Substitutions in a nanobody designed against a bacterial RimI-like acetylase

The target was a bacterial ribosomal protein S18 acetylase RimI-like enzyme.

Target sequence: MHDHVTTGFALRPARLDDIDGIFHVRTSVRENALSLDALAALGITPASIAQMVQDAPCAWVACDGPTVVGFSMVDLDEGALFAAFVLPSHEGRGIGKALVAPAEHALFARHPVAWLETARGSRAEGFYRRLGWGQASDIGGGDIRLEKQRP

Starting nanobody, numbered sequentially rather than by an antibody scheme: EVQLVESGGGLVEAGGSLRLSCVASGLTSSLKFMAWFRQVPGQEREFVSHITVEGGATYYADSVKGRFTISRDNAKNAMYLQMNELKPDDTAVYYCAALDKYILRIRSESQYNFWGQGTQVTVSS

Modelled complex:
Amino acid sequence: MHDHVTTGFALRPARLDDIDGIFHVRTSVRENALSLDALAALGITPASIAQMVQDAPCAWVACDGPTVVGFSMVDLDEGALFAAFVLPSHEGRGIGKALVAPAEHALFARHPVAWLETARGSRAEGFYRRLGWGQASDIGGGDIRLEKQRP
Amino acid sequence: EVQLVESGGGLVEAGGSLRLSCVASGLTSSLKFMAWFRQVPGQEREFVSHITVEGGATYYADSVKGRFTISRDNAKNAMYLQMNELKPDDTAVYYCAALDKYILRIRSESQYNFWGQGTQVTVSS
């Protein structure tokens, strides 16, 4: 992940017509990939995500023209950054950092401390630490919890 | 409001089987997830299994995978837990839980807002 944002993509709140693009990104990443069936078993479906997007400002997309190339999502009630994913073809362009910024703003509007879960030693862990996430604690299964204080 | 009533608990020998039932009543048309949790006295509630109301997708804790099967009968608003190859470690009070909204962390006890009274399962050696 770079420390600067590149041009050539649009960042905005997610809309209902983005749901298919969000699932395309989620199922196309190299790290932490899950199939549609695996997501459904966790209760994550187009219907469930559509309802959450309808109910609250909890998700953002990065678009290259008409194509969703990345997304982020928060659990506003729990205070968690739930997801931040970028298509492999668009990695290294500052898109991840751009997606996390509005997610953090939304979380810190409600919570003095936000948290996330990620794989220990992963590229994602390094990315979040560079964005100021820390206070790591082990949650089992090779995963850790990171926290960030409201600035 | 939703009410949940469990039944089917009891005493069974190790290696045996039991089938738990949970019948939902009230404003059940809004339910999105149903789950089983269990609790040994002096311990926190442990997730056992969940099923999505739409689509019937299932998920199991590692400790019960392959031995327990969750299912749902939409017409009766009922959920079942078929428990096979029971072990003494499966002894617990089993709770039915339900949730009437979509959430991202459906294995967490704190996310469920409707609970049954519990039914005791005792597995003797």
């Amino acid at each position: 992940m770079h420390d600067h944002v590149t041009t050539g993509f649009a960042l905005r709140p997610a809309r209902l017509d983005d749901i298919d693009g969000i699932f395309h990104v989620r199922t196309s990443v190299r790290e932490n990939a899950l199939s549609l069936d695996a997501l459904a078993a966790l209760g994550i479906t187009p219907a469930s995500i559509a309802q959450m997007v309808q109910d609250a400002p909890c998700a953002w997309v990065a678009c290259d023209g008409p194509t969703v190339v990345g997304f982020s999502m928060v659990d506003l009630d729990e205070g968690a950054l739930f997801a931040a994913f970028v298509l492999p073809s668009h990695e290294g362009r500052g898109i991840g950092k751009a997606l996390v910024a509005p997610a953090e703003h939304a979380l810190f509007a409600r919570h003095p401390v936000a948290w996330l879960e990620t794989a220990r030693g992963s590229r994602a862990e390094g990315f979040y630490r560079r964005l100021g996430w820390g206070q790591a604690s082990d949650i089992g299964g090779g995963d850790i919890r990171l926290e960030k204080q409201r600035p | 409001e939703v009410q949940l009533v469990e039944s089917g608990g009891g005493l069974v020998e190790a290696g045996g089987s039991l089938r738990l039932s949970c019948v939902a009543s009230g404003l059940t048309s809004s339910l999105k997830f149903m789950a089983w949790f269990r609790q040994v006295p002096g311990q926190e509630r442990e997730f056992v299994s969940h099923i999505t109301v739409e689509g019937g997708a299932t998920y199991y804790a590692d400790s019960v995978k392959g031995r327990f099967t969750i299912s749902r009968d939409n017409a009766k608003n009922a959920m079942y837990l078929q428990m096979n190859e029971l072990k003494p470690d499966d002894t617990a009070v089993y709770y039915c839980a339900a949730l009437d909204k979509y959430i991202l962390r459906i294995r967490s006890e704190s996310q469920y807002n409707f609970w049954g009274q519990g039914t005791q399962v005792t597995v003797s050696s």

All structures and effects described here were predicted by computation, and none was measured in an experiment.

The first mutant carried L104S in CDR3, and its predicted target engagement was reduced relative to the starting design. Binder Leu104 had rested against Met52, Asp75 and Phe82 of the target, whereas the serine mutant could not be placed on the target with confidence. Methionine and phenylalanine offer a largely nonpolar surface, which a small hydroxyl side chain probably covered less well than leucine did.

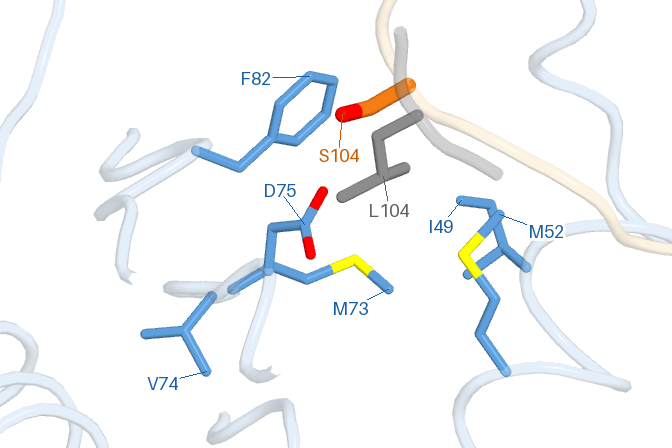
L104S overlaid on the earlier pose near target Met52, Asp75 and Phe82, with the old side chain in gray, the new one in orange and target residues in blue. Throughout, dashed lines are the polar contacts of just the one model drawn; only those that persist from model to model count as bonds in the text.

Under K101R, also in CDR3, the interface was predicted to become weaker. Binder Lys101 had formed a salt bridge with target Asp77, and no reliable binding mode emerged with arginine. Because the positive charge was preserved, the bulk or geometry of the flat guanidinium group may have been the difficulty, although the contacts did not establish this.

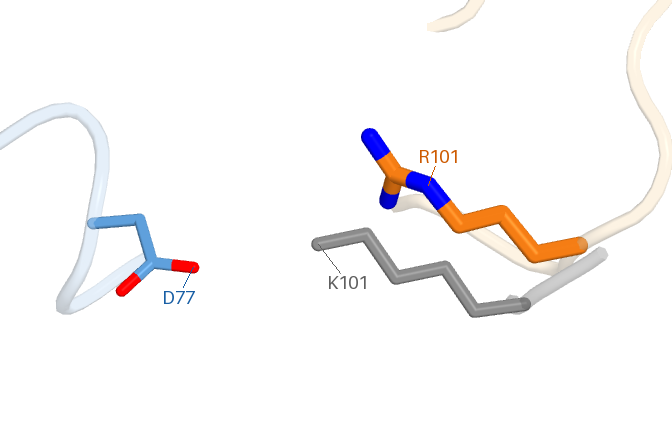
K101R beside target Asp77.

The CDR3 substitution I106L made the nanobody a poorer predicted binder than the starting design. Binder Ile106 had lain against target Leu42, but the position of the mutant on the target was uncertain. The two isomers share size and hydrophobicity and differ in where they branch, which suggested that side-chain shape mattered here.

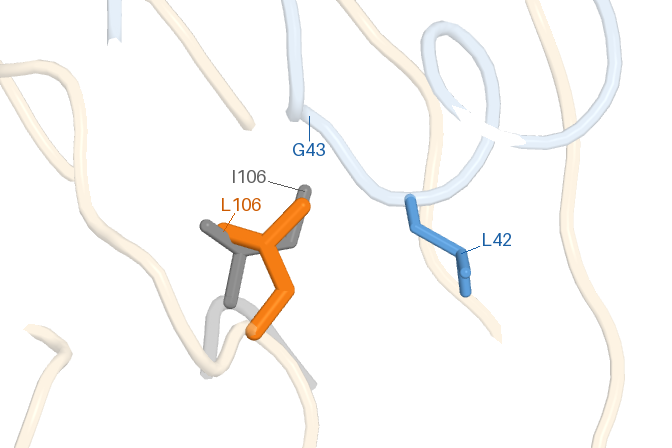
I106L near target Leu42 and Gly43.

In CDR2, T52K reduced modelled target engagement. Binder Thr52 had only grazed Ala40 and Gly43 of the target, and the lysine mutant gave no dependable complex. Little direct contact stood to be lost, so a plausible cause was the introduction of a long, charged side chain beside small target residues that offered no countercharge.

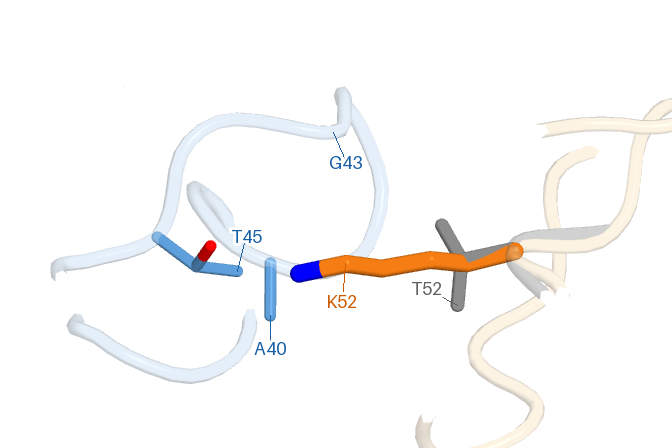
T52K overlaid on the earlier pose, with target Ala40, Gly43 and Thr45.

With Y102L in CDR3, the computed interface became weaker, and the starting sequence remained the best design so far. Binder Tyr102 had lain across Ser48, Gln51 and Met52 on a target helix, while the mutant had no well-defined placement. A broad ring bearing a hydroxyl may have suited this partly polar surface better than a shorter, purely aliphatic side chain.

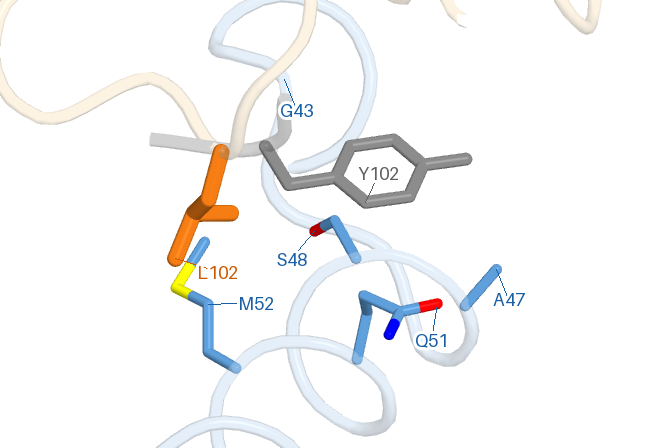
Y102L overlaid on the earlier pose, with target Ser48, Gln51 and Met52.

Together, the CDR3 substitutions R105F and Q111G made the nanobody a better predicted binder. Binder Arg105 had leaned on target Trp115 and formed a salt bridge with target Glu117. Phe105 gave up that bridge but kept the tryptophan contact and also met Asp75, Glu78, Ala80 and Phe82 of the target. Binder Gln111 had touched and hydrogen-bonded to target Glu78, whereas Gly111 made no persistent contact. Wider packing in a partly aromatic patch may have helped, as may the backbone freedom of glycine, but neither substitution was tested alone. Both were carried forward.

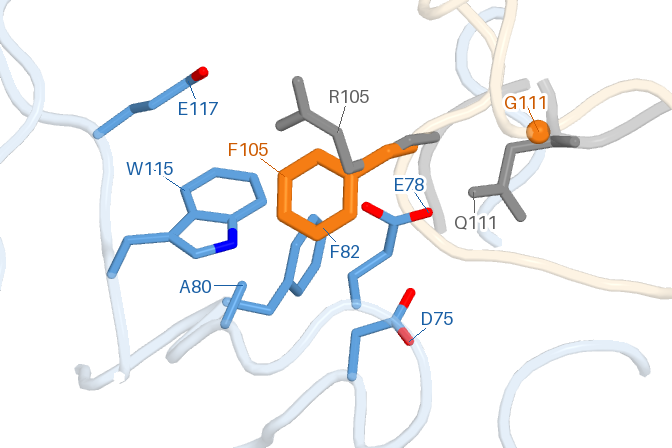
R105F and Q111G with target Asp75, Glu78, Ala80, Phe82, Trp115 and Glu117.

The CDR2 mutant Y59F showed predicted target engagement comparable to that of the best design so far. Tyrosine and phenylalanine both sat against target Leu42, suggesting that the ring supplied the useful contact and that the hydroxyl added little. Tyr59 was retained in the binder.

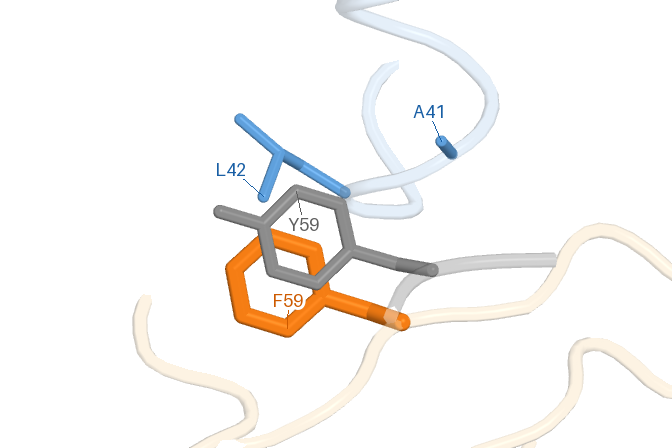
Y59F beside target Ala41 and Leu42.

Under R107K in CDR3, the interface was predicted to become stronger. Neither arginine nor lysine at this position made lasting contact with the target, but the neighboring binder residue Ser108 gained a hydrogen bond to target Glu78. The benefit was therefore probably indirect, perhaps arising from a small adjustment of the loop. Lys107 was kept alongside Phe105 and Gly111.

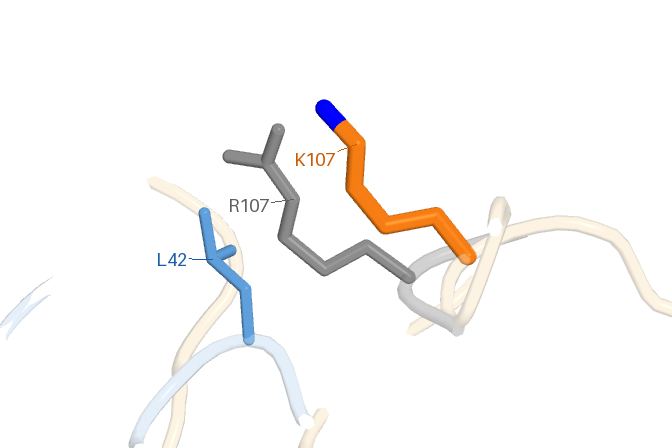
R107K shown with target Leu42.

Relative to the best design so far, the CDR3 pair Y102E and L104P made the nanobody a far poorer predicted binder. Beforehand, binder Tyr102 had contacted target Ser48 and Gln51, and binder Leu104 had nestled among target Met52, Met73, Asp75 and Phe82. The double mutant could not be reliably positioned. Glutamate replaced a ring with a negative charge in a loop that faced several acidic target residues, while proline removed a backbone hydrogen-bond donor and restricted the loop's shape. Either or both could have caused the loss.

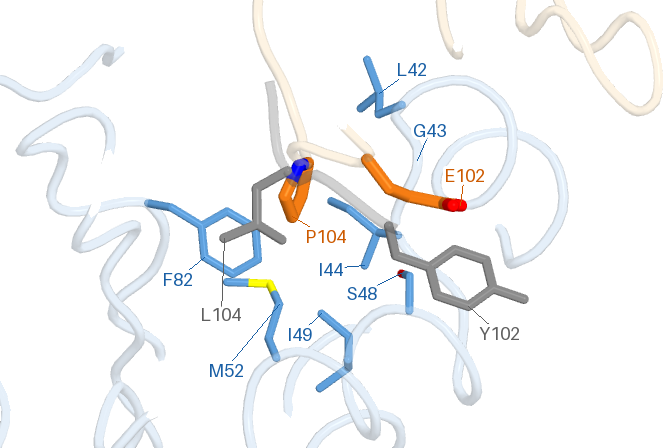
Y102E and L104P with target residues including Ser48, Ile49, Met52 and Phe82.

The effect of I106V on modelled target engagement was a reduction. Where binder Ile106 had packed against target Leu42, valine only brushed it, and the hydrogen bond from binder Ser108 to target Glu78 disappeared. Valine keeps the branching of isoleucine but is one carbon smaller. Taken with I106L, this suggested that the position needed both the reach and the shape of isoleucine.

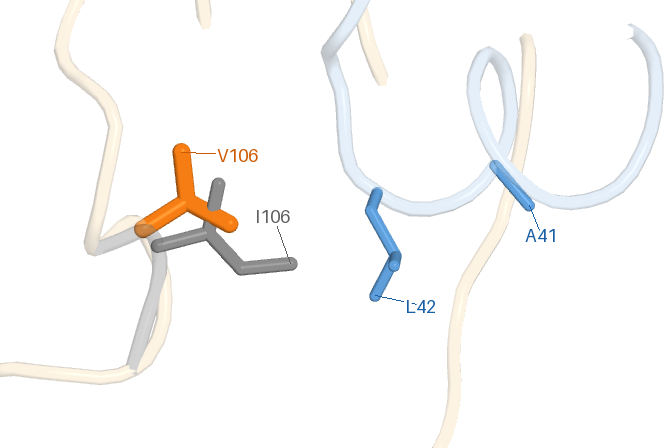
I106V beside target Ala41 and Leu42.

Under T58Y in CDR2 and L104W in CDR3, the computed interface became much weaker. Binder Thr58 had made only marginal contact with target Ala41, while Leu104 had occupied the site formed by target Met52, Met73, Asp75 and Phe82. No trustworthy arrangement was obtained for the mutant. The indole of tryptophan may have been too large for that site, although a cost from the tyrosine could not be excluded.

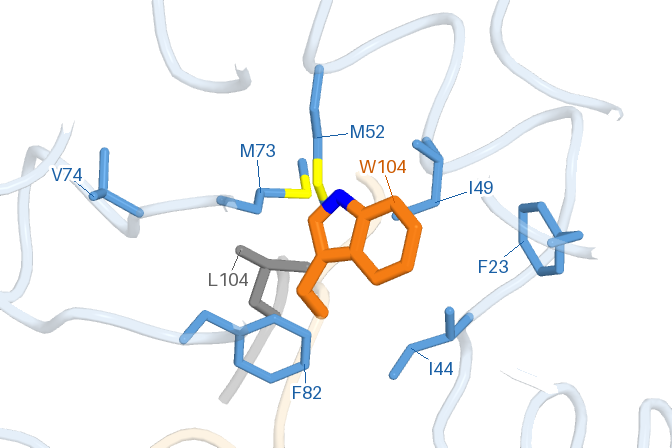
L104W overlaid on the earlier pose, with target residues including Ile49, Met52, Met73 and Phe82.

Combining Y59W in CDR2 with F105L in CDR3 gave a far poorer predicted binder. Binder Tyr59 had adjoined target Leu42, and Phe105 had covered the patch around target Phe82 and Trp115, but the mutant's contacts could not be assigned with confidence. Tryptophan may have crowded the first site, and leucine lacked a flat aromatic face for the second. Their separate effects remained unknown.

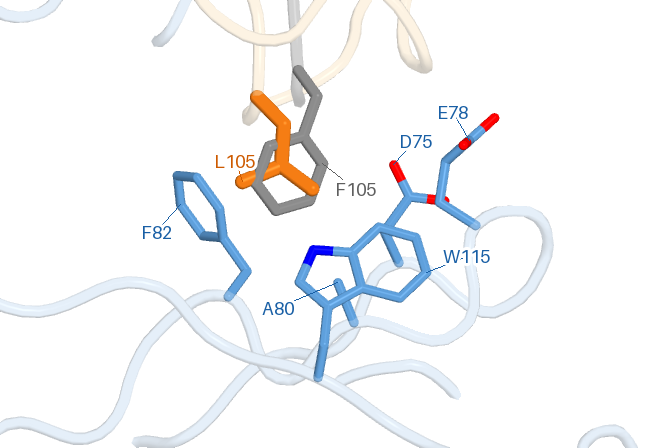
F105L with target Asp75, Glu78, Ala80, Phe82 and Trp115.

The CDR2 substitution G55T improved predicted target engagement relative to the best design so far. Binder Gly55 had made no stable contact, whereas Thr55 lightly touched Thr45 in a target loop, and binder Tyr59 gained packing against target Ala41. The threonine's own contact seemed too slight to explain the result. Replacing a flexible glycine may instead have settled CDR2 more favorably against the target. Thr55 was carried forward.

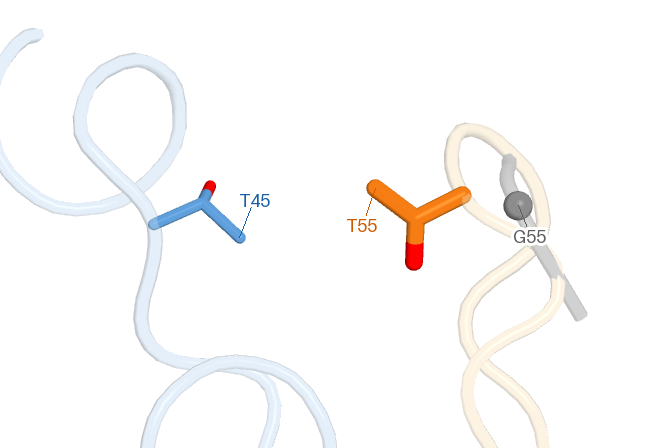
G55T beside target Thr45.

With F105P, the interface was predicted to become much weaker. Binder Phe105 had contacted target Asp75, Glu78, Ala80, Phe82 and Trp115, and the proline mutant found no convincing binding mode. The compact ring of proline probably could not span this surface, and its constrained backbone may also have displaced the flanking binder residues Leu104 and Ile106.

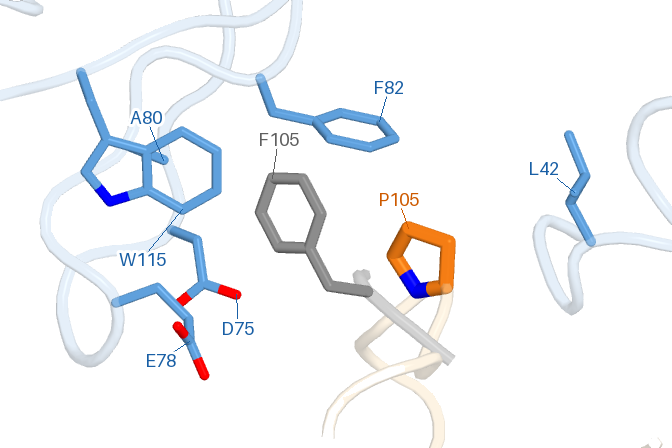
F105P overlaid on the earlier pose, with target residues including Glu78, Ala80, Phe82 and Trp115.

The CDR3 substitutions L104T and G111T made the nanobody a much poorer binder in the model. Binder Leu104 had filled its site beside target Met52, Met73, Asp75 and Phe82, and Gly111 had just reached target Glu78. The mutant's placement was unresolved. A smaller, more polar residue at position 104 echoed L104S and could have accounted for the loss, but threonine at position 111 may also have strained the loop.

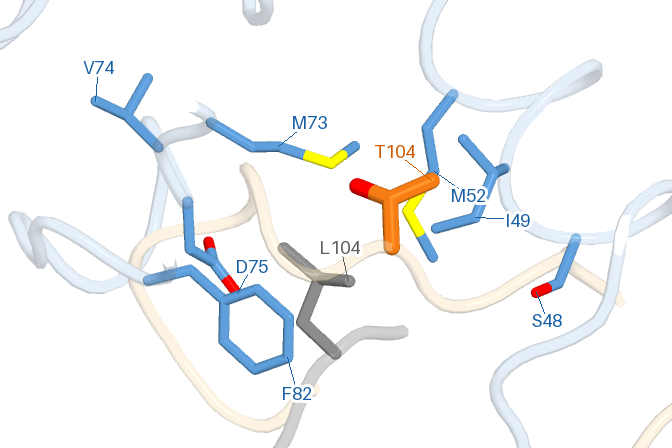
L104T overlaid on the earlier pose, with target residues including Met52, Met73, Asp75 and Phe82.

With I103G and F105R in CDR3, predicted target engagement was comparable to that of the best design so far, and the pair was not adopted. Binder Ile103 had skimmed target Met52, whereas glycine made no consistent contact. The restored Arg105 lay against target Glu78 and Trp115 but lacked the phenylalanine's contacts with Asp75, Ala80 and Phe82, and binder Leu104 lost its contact with target Met73. This reduced packing did not explain the unchanged outcome. The planar guanidinium of arginine may have served adequately beside the tryptophan, or the glycine may have offset a loss, so the earlier gain could not be credited to Phe105 alone.

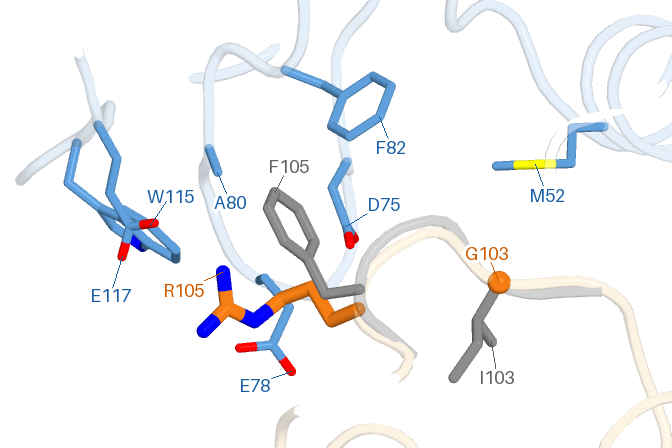
I103G and F105R with target residues including Met52, Glu78, Phe82 and Trp115.

The best design overall carried G55T, R105F, R107K and Q111G. It was predicted to be a far better binder than the starting nanobody, and its interface was modelled with moderate confidence.

Final sequence: EVQLVESGGGLVEAGGSLRLSCVASGLTSSLKFMAWFRQVPGQEREFVSHITVETGATYYADSVKGRFTISRDNAKNAMYLQMNELKPDDTAVYYCAALDKYILFIKSESGYNFWGQGTQVTVSS

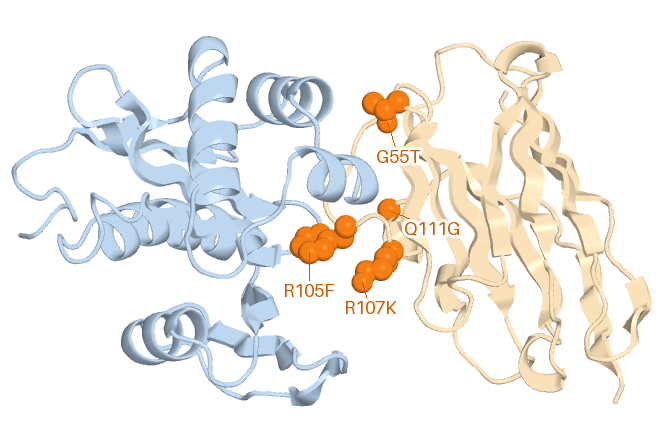
The whole final complex, with the target in pale blue, the binder in pale orange and the side chains that differ from the start as orange spheres.

Overall, the predictions favored an interface carried by closely fitting aromatic and aliphatic side chains in CDR3. They preferred tyrosine at binder position 102 against target Ser48 and Gln51, leucine at 104 among target Met52, Met73, Asp75 and Phe82, and isoleucine at 106 against target Leu42. Position 105 appeared to suit a flat group beside target Trp115, with phenylalanine packing most broadly and arginine comparable when accompanied by Gly103. Outside CDR3, binder Phe33 and Ala57 met target Gly43 and Ala40, respectively, and either tyrosine or phenylalanine at position 59 covered target Leu42. Thr55 and Lys107 were favored in the binder despite little or no direct contact.

Polar contacts were more changeable. Target Glu78 was hydrogen-bonded by binder Gln111 at the start, later by Ser108 and finally by Ser110, and the Lys101 salt bridge was not among the final contacts, although lysine had been preferred to arginine there. The predictions disfavored serine at 104, proline at 105, lysine at 52, leucine at 102 and even conservative replacements of Ile106. Every paired substitution that removed Leu104 also fared badly, as did Y59W with F105L, suggesting that this target called for side chains of the proper size and shape as well as hydrophobic character.